The surface covered by this nanobody lay across several strands of the target, a NUDIX domain-containing protein from Actinomycetes, and took in neighbouring loops and a helical segment. All structures and changes in binding described here were computed, and none was measured. Residues are numbered sequentially along each chain, without an antibody numbering scheme.

Target sequence: MRRRIVRIATPTYTLGSVVLVMDEDRTRLLMLRQPPGRRWSLPAGLLNRREQPVEGGRRELAEETGIEADLAELVPADPCAVVHTSGRWVDNVFRLVRDPATTEITVDGHEVWDAAWHPVDDLPEMTRATAKLLAHYGLGPLAAGDPATEPPAAA

Starting nanobody: QVQLQESGGGLVQSGGSLRLSCAASRNILDFILMGWYRQAPGNQRELVASITSDGSTNYVDSVKGRFTISRDIAENTVYLQMNSLNPEDTAVYYCKGILEIGIVNVAYWGKGTQVTVSS

Folding the sequences together gives this model.
């Protein structure tokens, strides 16, 4: 019954991919620091035309960190996507398991200044958008700020 | 949606000066980084100068002391003052702006303006 107005009223979204790179026990998270600020973010980027979200995640991860992954290693997170509330964009979110001790990271020094592993219980100052995204996964300052709704530590 | 428009290029004699302008279609403080890049024929595009939203500047060594990046926030414009020009500065100069959109950084480029320095 509603199909006749879809084209006029349908919002459009910009699509990106984000990769949560963590150790197997989910105790450390790989984060990036990019010019110009001190605030950290995640391996991420907008999709190219006709690029699948998992392909975009692999590409951005390699470009920003030098980490090479097979597509099968990029597993959809839960939730698999986040719609930003200011908005007009959706991040497709993937997880990648890597061992901090053996994973070689290479940054270009120009568009990415630093990439480093951070304990999930002591994450660095991050961009507001990154903090909002991480909250959907129980990570970061916006997830930890509501003890009345936070489940008992299950780690 | 986001547009960057360069102006102020042209032909100048060695030792001369030019001022490039980059007009943005939105508040330039929204860009986490703005900058000038240049590309001579047959070369890769290279950074010349950049300015962060908090006003910190960075320059490639070959232009330090000769070029100055600045901005006029009220006019949504970033400038490159180029002094003591030499023929090696001949290139197309591009304005770049980076917006943080969600958790991603998106680069926007102007179309470029030609700078030619004659000996």
């Amino acid at each position: 019954m509603r199909r006749r107005i879809v084209r006029i009223a349908t919002p459009t979204y910009t699509l990106g991919s984000v990769v949560l790179v963590m150790d197997e026990d989910r105790t450390r998270l790989l984060m990036l620091r990019q010019p110009p600020g001190r605030r950290w973010s995640l391996p991420a980027g907008l999709l190219n035309r006709r690029e699948q979200p998992v392909e975009g995640g692999r590409r951005e991860l390699a470009e920003e960190t030098g980490i090479e992954a097979d597509l099968a290693e990029l597993v959809p997170a839960d939730p698999c996507a986040v719609v930003h509330t200011s908005g007009r964009w959706v991040d497709n979110v993937f997880r990648l398991v890597r061992d901090p001790a053996t994973t070689e990271i290479t940054v270009d020094g120009h568009e990415v200044w630093d990439a480093a592993w951070h304990p999930v219980d002591d994450l660095p100052e991050m961009t507001r958008a990154t903090a909002k995204l991480l909250a959907h996964y129980g990570l970061g300052p916006l997830a930890a700020g509501d003890p009345a709704t936070e489940p008992p530590a299950a780690a | 949606q986001v547009q960057l428009q360069e102006s102020g290029g042209g032909l100048v004699q060695s030792g001369g000066s030019l001022r490039l302008s980059c007009a943005a279609s939105r508040n330039i403080l929204d860009f986490i980084l703005m900058g000038w890049y240049r590309q001579a024929p047959g070369n890769q595009r290279e950074l010349v100068a950049s300015i962060t939203s908090d006003g910190s500047t960075n320059y490639v060594d070959s232009v330090k002391g000769r070029f100055t990046i600045s901005r006029d926030i009220a006019e949504n414009t970033v400038y490159l003052q180029m002094n003591s020009l030499n023929p090696e500065d001949t290139a197309v100069y591009y304005c770049k702006g980076i917006l943080e959109i969600g958790i991603v950084n998106v680069a926007y480029w102007g179309k470029g303006t030609q700078v030619t320095v004659s000996s």

With I103V in place, the binder was predicted to match the starting design. The mutation removed a methyl group from CDR3, but neither version could be placed reliably on the target, so no contacts could be compared.

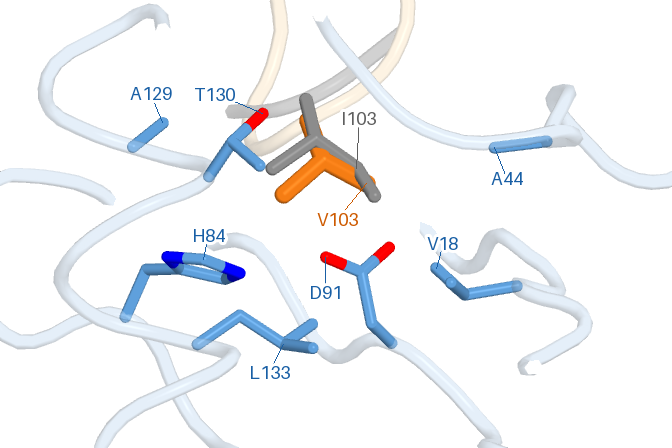
I103V near target V18, A129 and L133, with the old side chain in gray, the new one in orange and target residues in blue. These views use one predicted model apiece and draw its polar contacts as dashes; the text counts only contacts that most of the models share.

The I103H mutant likely bound more loosely than the start, according to the prediction. Its placement was also uncertain, although the contrast with valine suggested that this position tolerated an aliphatic side chain better than a polar ring.

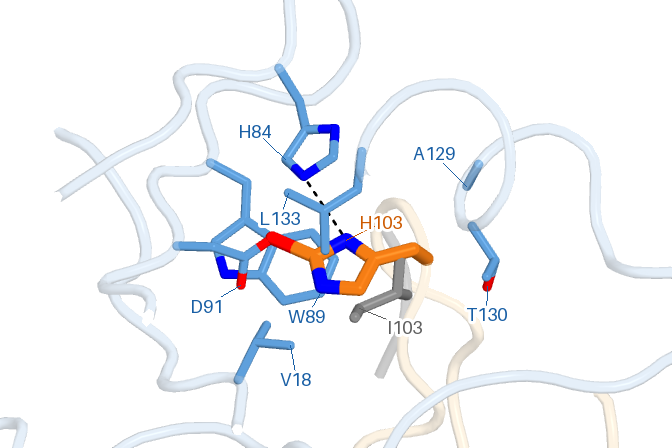
I103H with target V18, H84, D91 and L133.

With I101K/N105P, the predicted hold on the target loosened. The pair added a positive charge and a backbone constraint to CDR3, and without a dependable pose neither could be singled out.

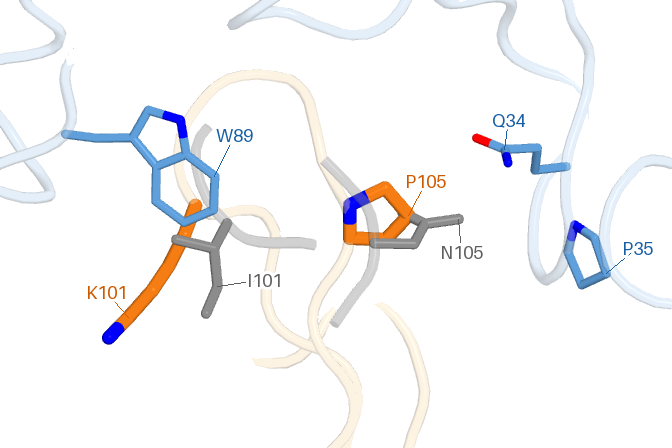
I101K/N105P with target Q34, P35 and W89.

Carrying V106L, the binder appeared in the model to equal the start. This CDR3 side chain grew but stayed hydrophobic, and the binding mode remained unresolved.

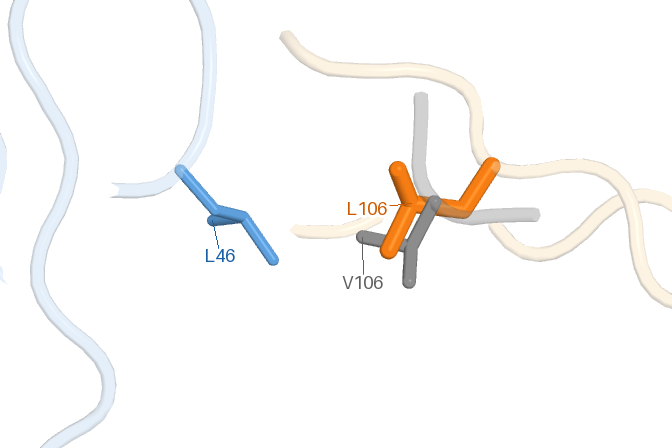
V106L with target L46.

Binding by the I101R mutant was computed to be weaker than that of the start. No pose emerged to explain this, but a second poor result with a basic residue hinted that positive charge was unsuitable here.

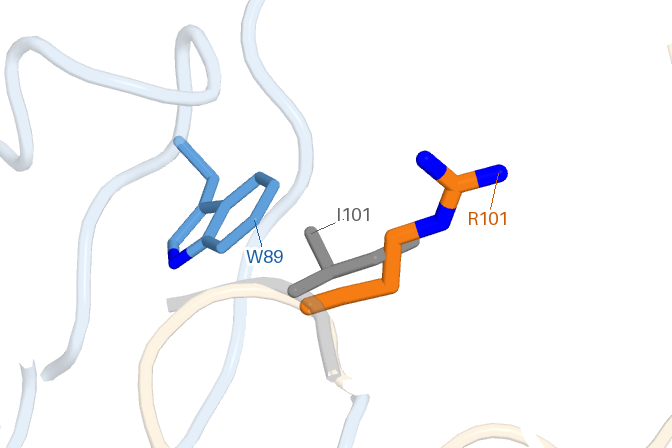
I101R with target W89.

G102R slackened the predicted grip. Arginine brought bulk and charge where glycine had allowed CDR3 to bend freely, but the model remained too uncertain to show which mattered. The start was still the best design so far.

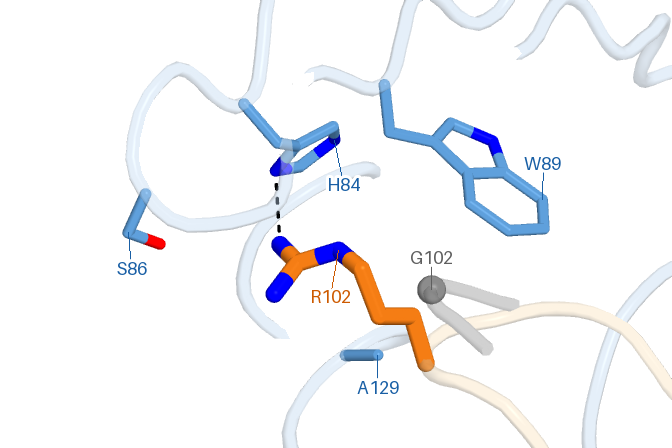
G102R with target H84, S86, W89 and A129.

With V104Y, the binder was expected to outbind the start by a wide margin. A credible pose now appeared, in which the new CDR3 tyrosine lay against target G16, V18, A44, G45, L46, W89 and D91 and formed a hydrogen bond to D91. The small glycine and alanine residues on these strands probably left room for a ring, which could cover hydrophobic surface while offering its hydroxyl to the aspartate. Valine could provide neither that reach nor a side-chain hydrogen bond. This mutant became the best design so far.

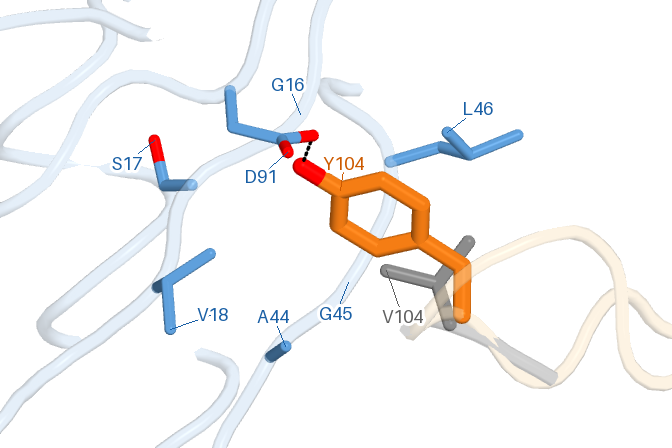
V104Y with target G16, V18, A44, G45, L46 and D91.

On this background, the I103V mutant was likely on par with the best design so far in predicted affinity. Isoleucine had touched target V18, A129 and L133. Valine kept the helical residues A129 and L133 but lost V18, while binder I32 gained contact with target P35. The shorter side chain seemed adequate, but it was not adopted.

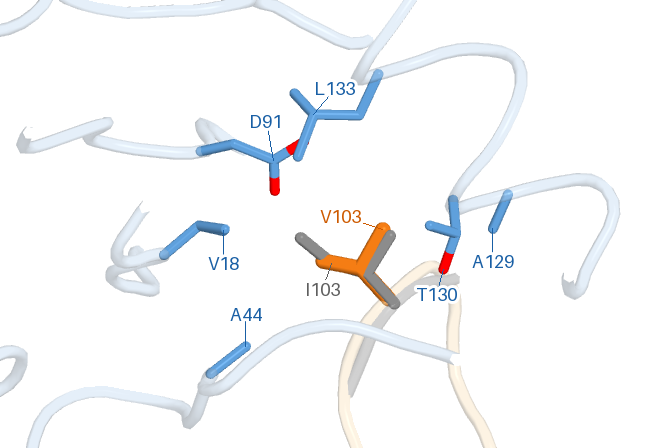
I103V with target V18, A129 and L133.

With I101L/N105F, the modelled hold weakened. Leucine rested against target W89 as isoleucine had, whereas phenylalanine replaced the hydrogen bond from binder N105 to target Q34 with simple packing. Losing that bond may have been costly, but the altered branching at binder position 101 could also have contributed.

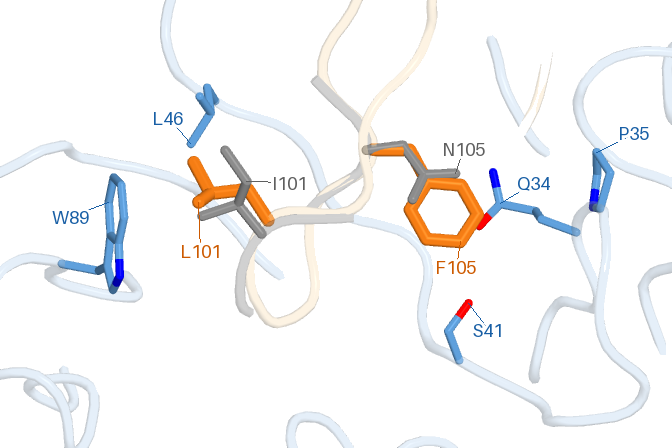
I101L/N105F with target Q34, P35 and W89.

With N105F/V106L in place, the binder was predicted to fall far short of the best design so far. The hydrogen bond to target Q34 again gave way to packing, and binder L106 retained the contact that valine had made with target L46. These contacts did not account for so large a drop, particularly as V106L had seemed neutral before a pose was established.

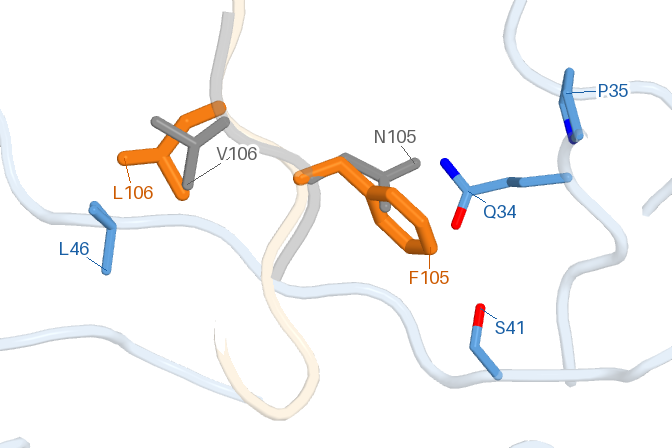
N105F/V106L with target Q34, S41 and L46.

The I98V/V106Q mutant was likely much looser, by computation, than the best design so far. Shortening binder I98 in CDR3 removed its steady contact with target E111, and glutamine set a polar amide against the hydrophobic target L46. Binder L33 also lost target P35, and binder I103 lost target L133. Either mutation might have caused this wider loss of packing, and V104Y remained the only one retained.

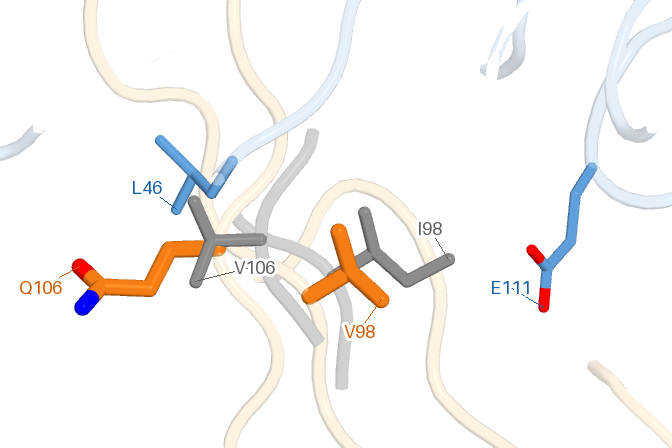
I98V/V106Q with target L46 and E111.

With I32V/L33Y in CDR1, the predicted hold tightened. Binder I32 had met target P36, whereas valine met both P35 and P36. Tyrosine kept the leucine's contacts with target P35 and E111 and extended to H110. Binder T52 also gained target P35, although the hydrogen bond between binder N105 and target Q34 disappeared. Aromatic rings pack well against proline and histidine, so fuller coverage of these loops plausibly explained the gain. The two mutations were not tested separately, and both joined V104Y in the best design so far.

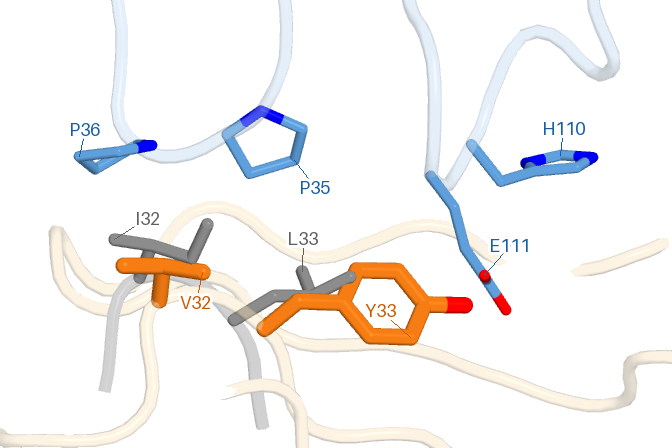
I32V/L33Y with target P35, P36, H110 and E111.

Bearing I101L/I103V, the binder appeared in the model to underperform this design. Binder position 101 still touched target W89, while position 103 kept A129 and exchanged V18 for L133. Because I103V alone had twice been neutral, leucine was the likelier cause, although those comparisons involved earlier backgrounds.

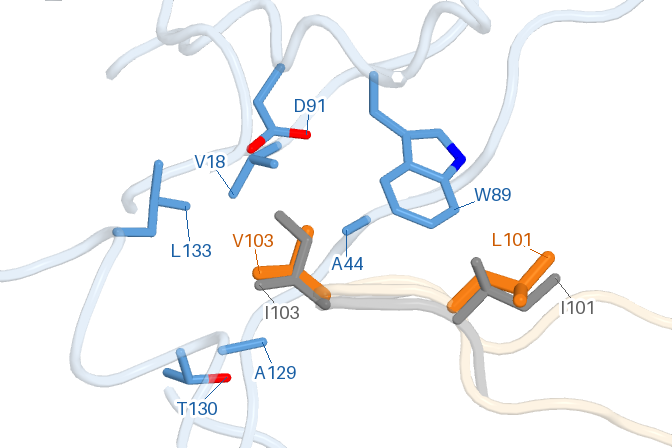
I101L/I103V with target V18, W89, A129 and L133.

The I101L/N105F mutant of this design was also predicted to bind less tightly than its parent. Leucine only grazed target W89, on which isoleucine had packed. Phenylalanine lay against target Q34, where asparagine had merely brushed Q34 and P35. With no hydrogen bond to lose at binder position 105 this time, a poorer fit of leucine to the tryptophan was a reasonable inference.

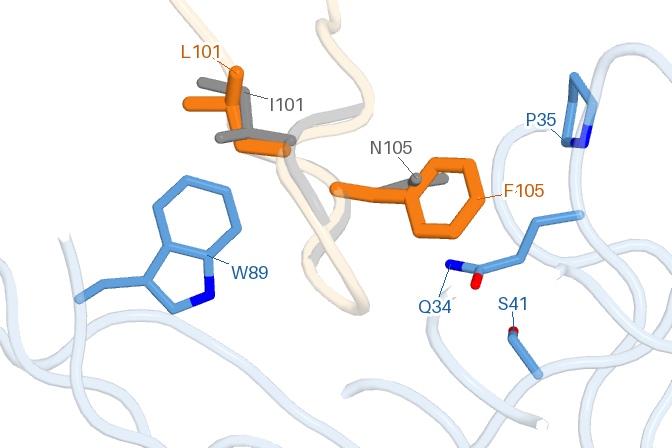
I101L/N105F with target Q34, P35 and W89.

V32M/N58Y loosened the computed hold. Methionine added target Q34 to the prolines that valine had contacted, and binder N105 regained its hydrogen bond to Q34. In CDR2, however, tyrosine replaced the hydrogen bond from binder N58 to target H110 with packing alone. That loss may have outweighed the gains, or methionine may have fitted poorly, and neither mutation was kept.

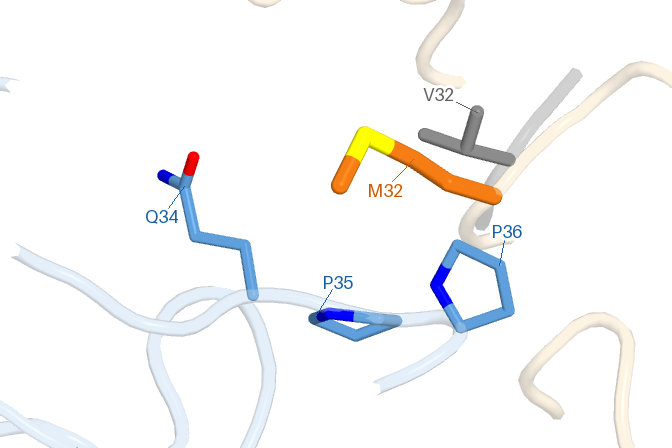
V32M with target Q34, P35 and P36.

With K96L/N105F in place, the binder was expected to outbind the best design so far. Binder K96, at the base of CDR3, had formed a salt bridge with target E111, whereas leucine only skimmed H110. Phenylalanine went beyond the asparagine's slight contacts to pack against target Q34, S41 and T127. The pose also shifted. Binder Y33 left target H110 and E111 for W113, and binder V32 lost target P35. Framework residues Y37 and R45 of the binder engaged target H110, the latter through a backbone hydrogen bond. Since N105F had fared poorly in every earlier pairing, releasing the salt bridge may have let the binder settle where the ring fitted better. Neither mutation was isolated, and both were kept.

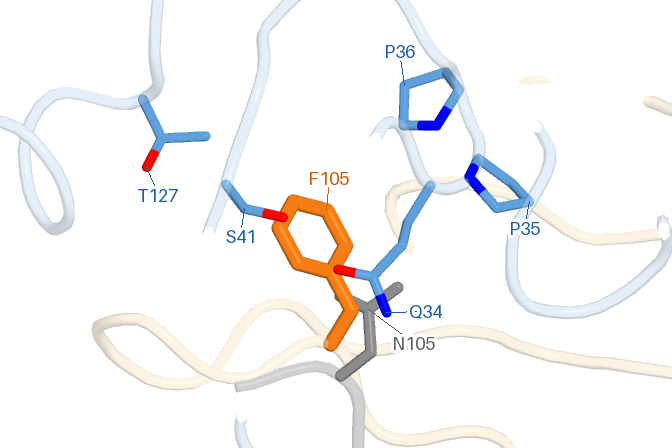
N105F with target Q34, P35, S41 and T127.

The best design overall therefore carried I32V/L33Y/K96L/V104Y/N105F. It had a confidently modelled interface and was predicted to bind far more tightly than the start.

Final nanobody: QVQLQESGGGLVQSGGSLRLSCAASRNILDFVYMGWYRQAPGNQRELVASITSDGSTNYVDSVKGRFTISRDIAENTVYLQMNSLNPEDTAVYYCLGILEIGIYFVAYWGKGTQVTVSS

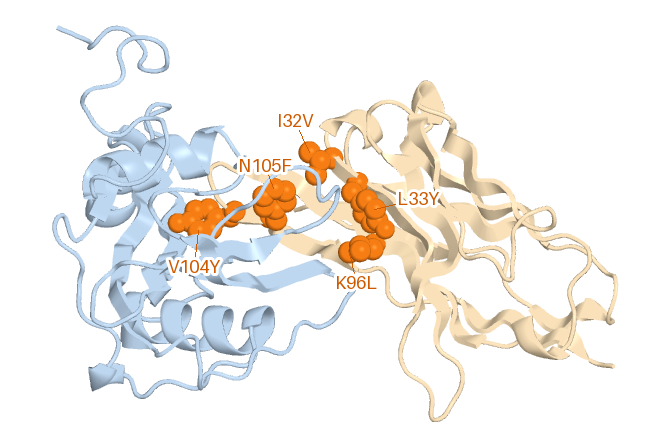
The whole final complex, with the target in pale blue, the binder in pale orange and side chains that differ from the start as orange spheres.

Above all, the predictions favored tyrosine at binder position 104, covering the target strands around V18, A44 and L46 and hydrogen bonding to D91. Beside it, they favored a branched aliphatic residue at 103 facing target A129 and L133, and retention of V106 against target L46. The target loops were best served by binder V32 at P36, aromatic Y33 at P35 and W113, and I98 at P35, with framework Y37, R45 and W109 gathered around H110 and E111. Phenylalanine at binder position 105 was favored only together with L96. The predictions argued against histidine at 103, arginine at 102 and the replacements tried for I101, as well as the pairs I98V/V106Q, N105F/V106L and V32M/N58Y.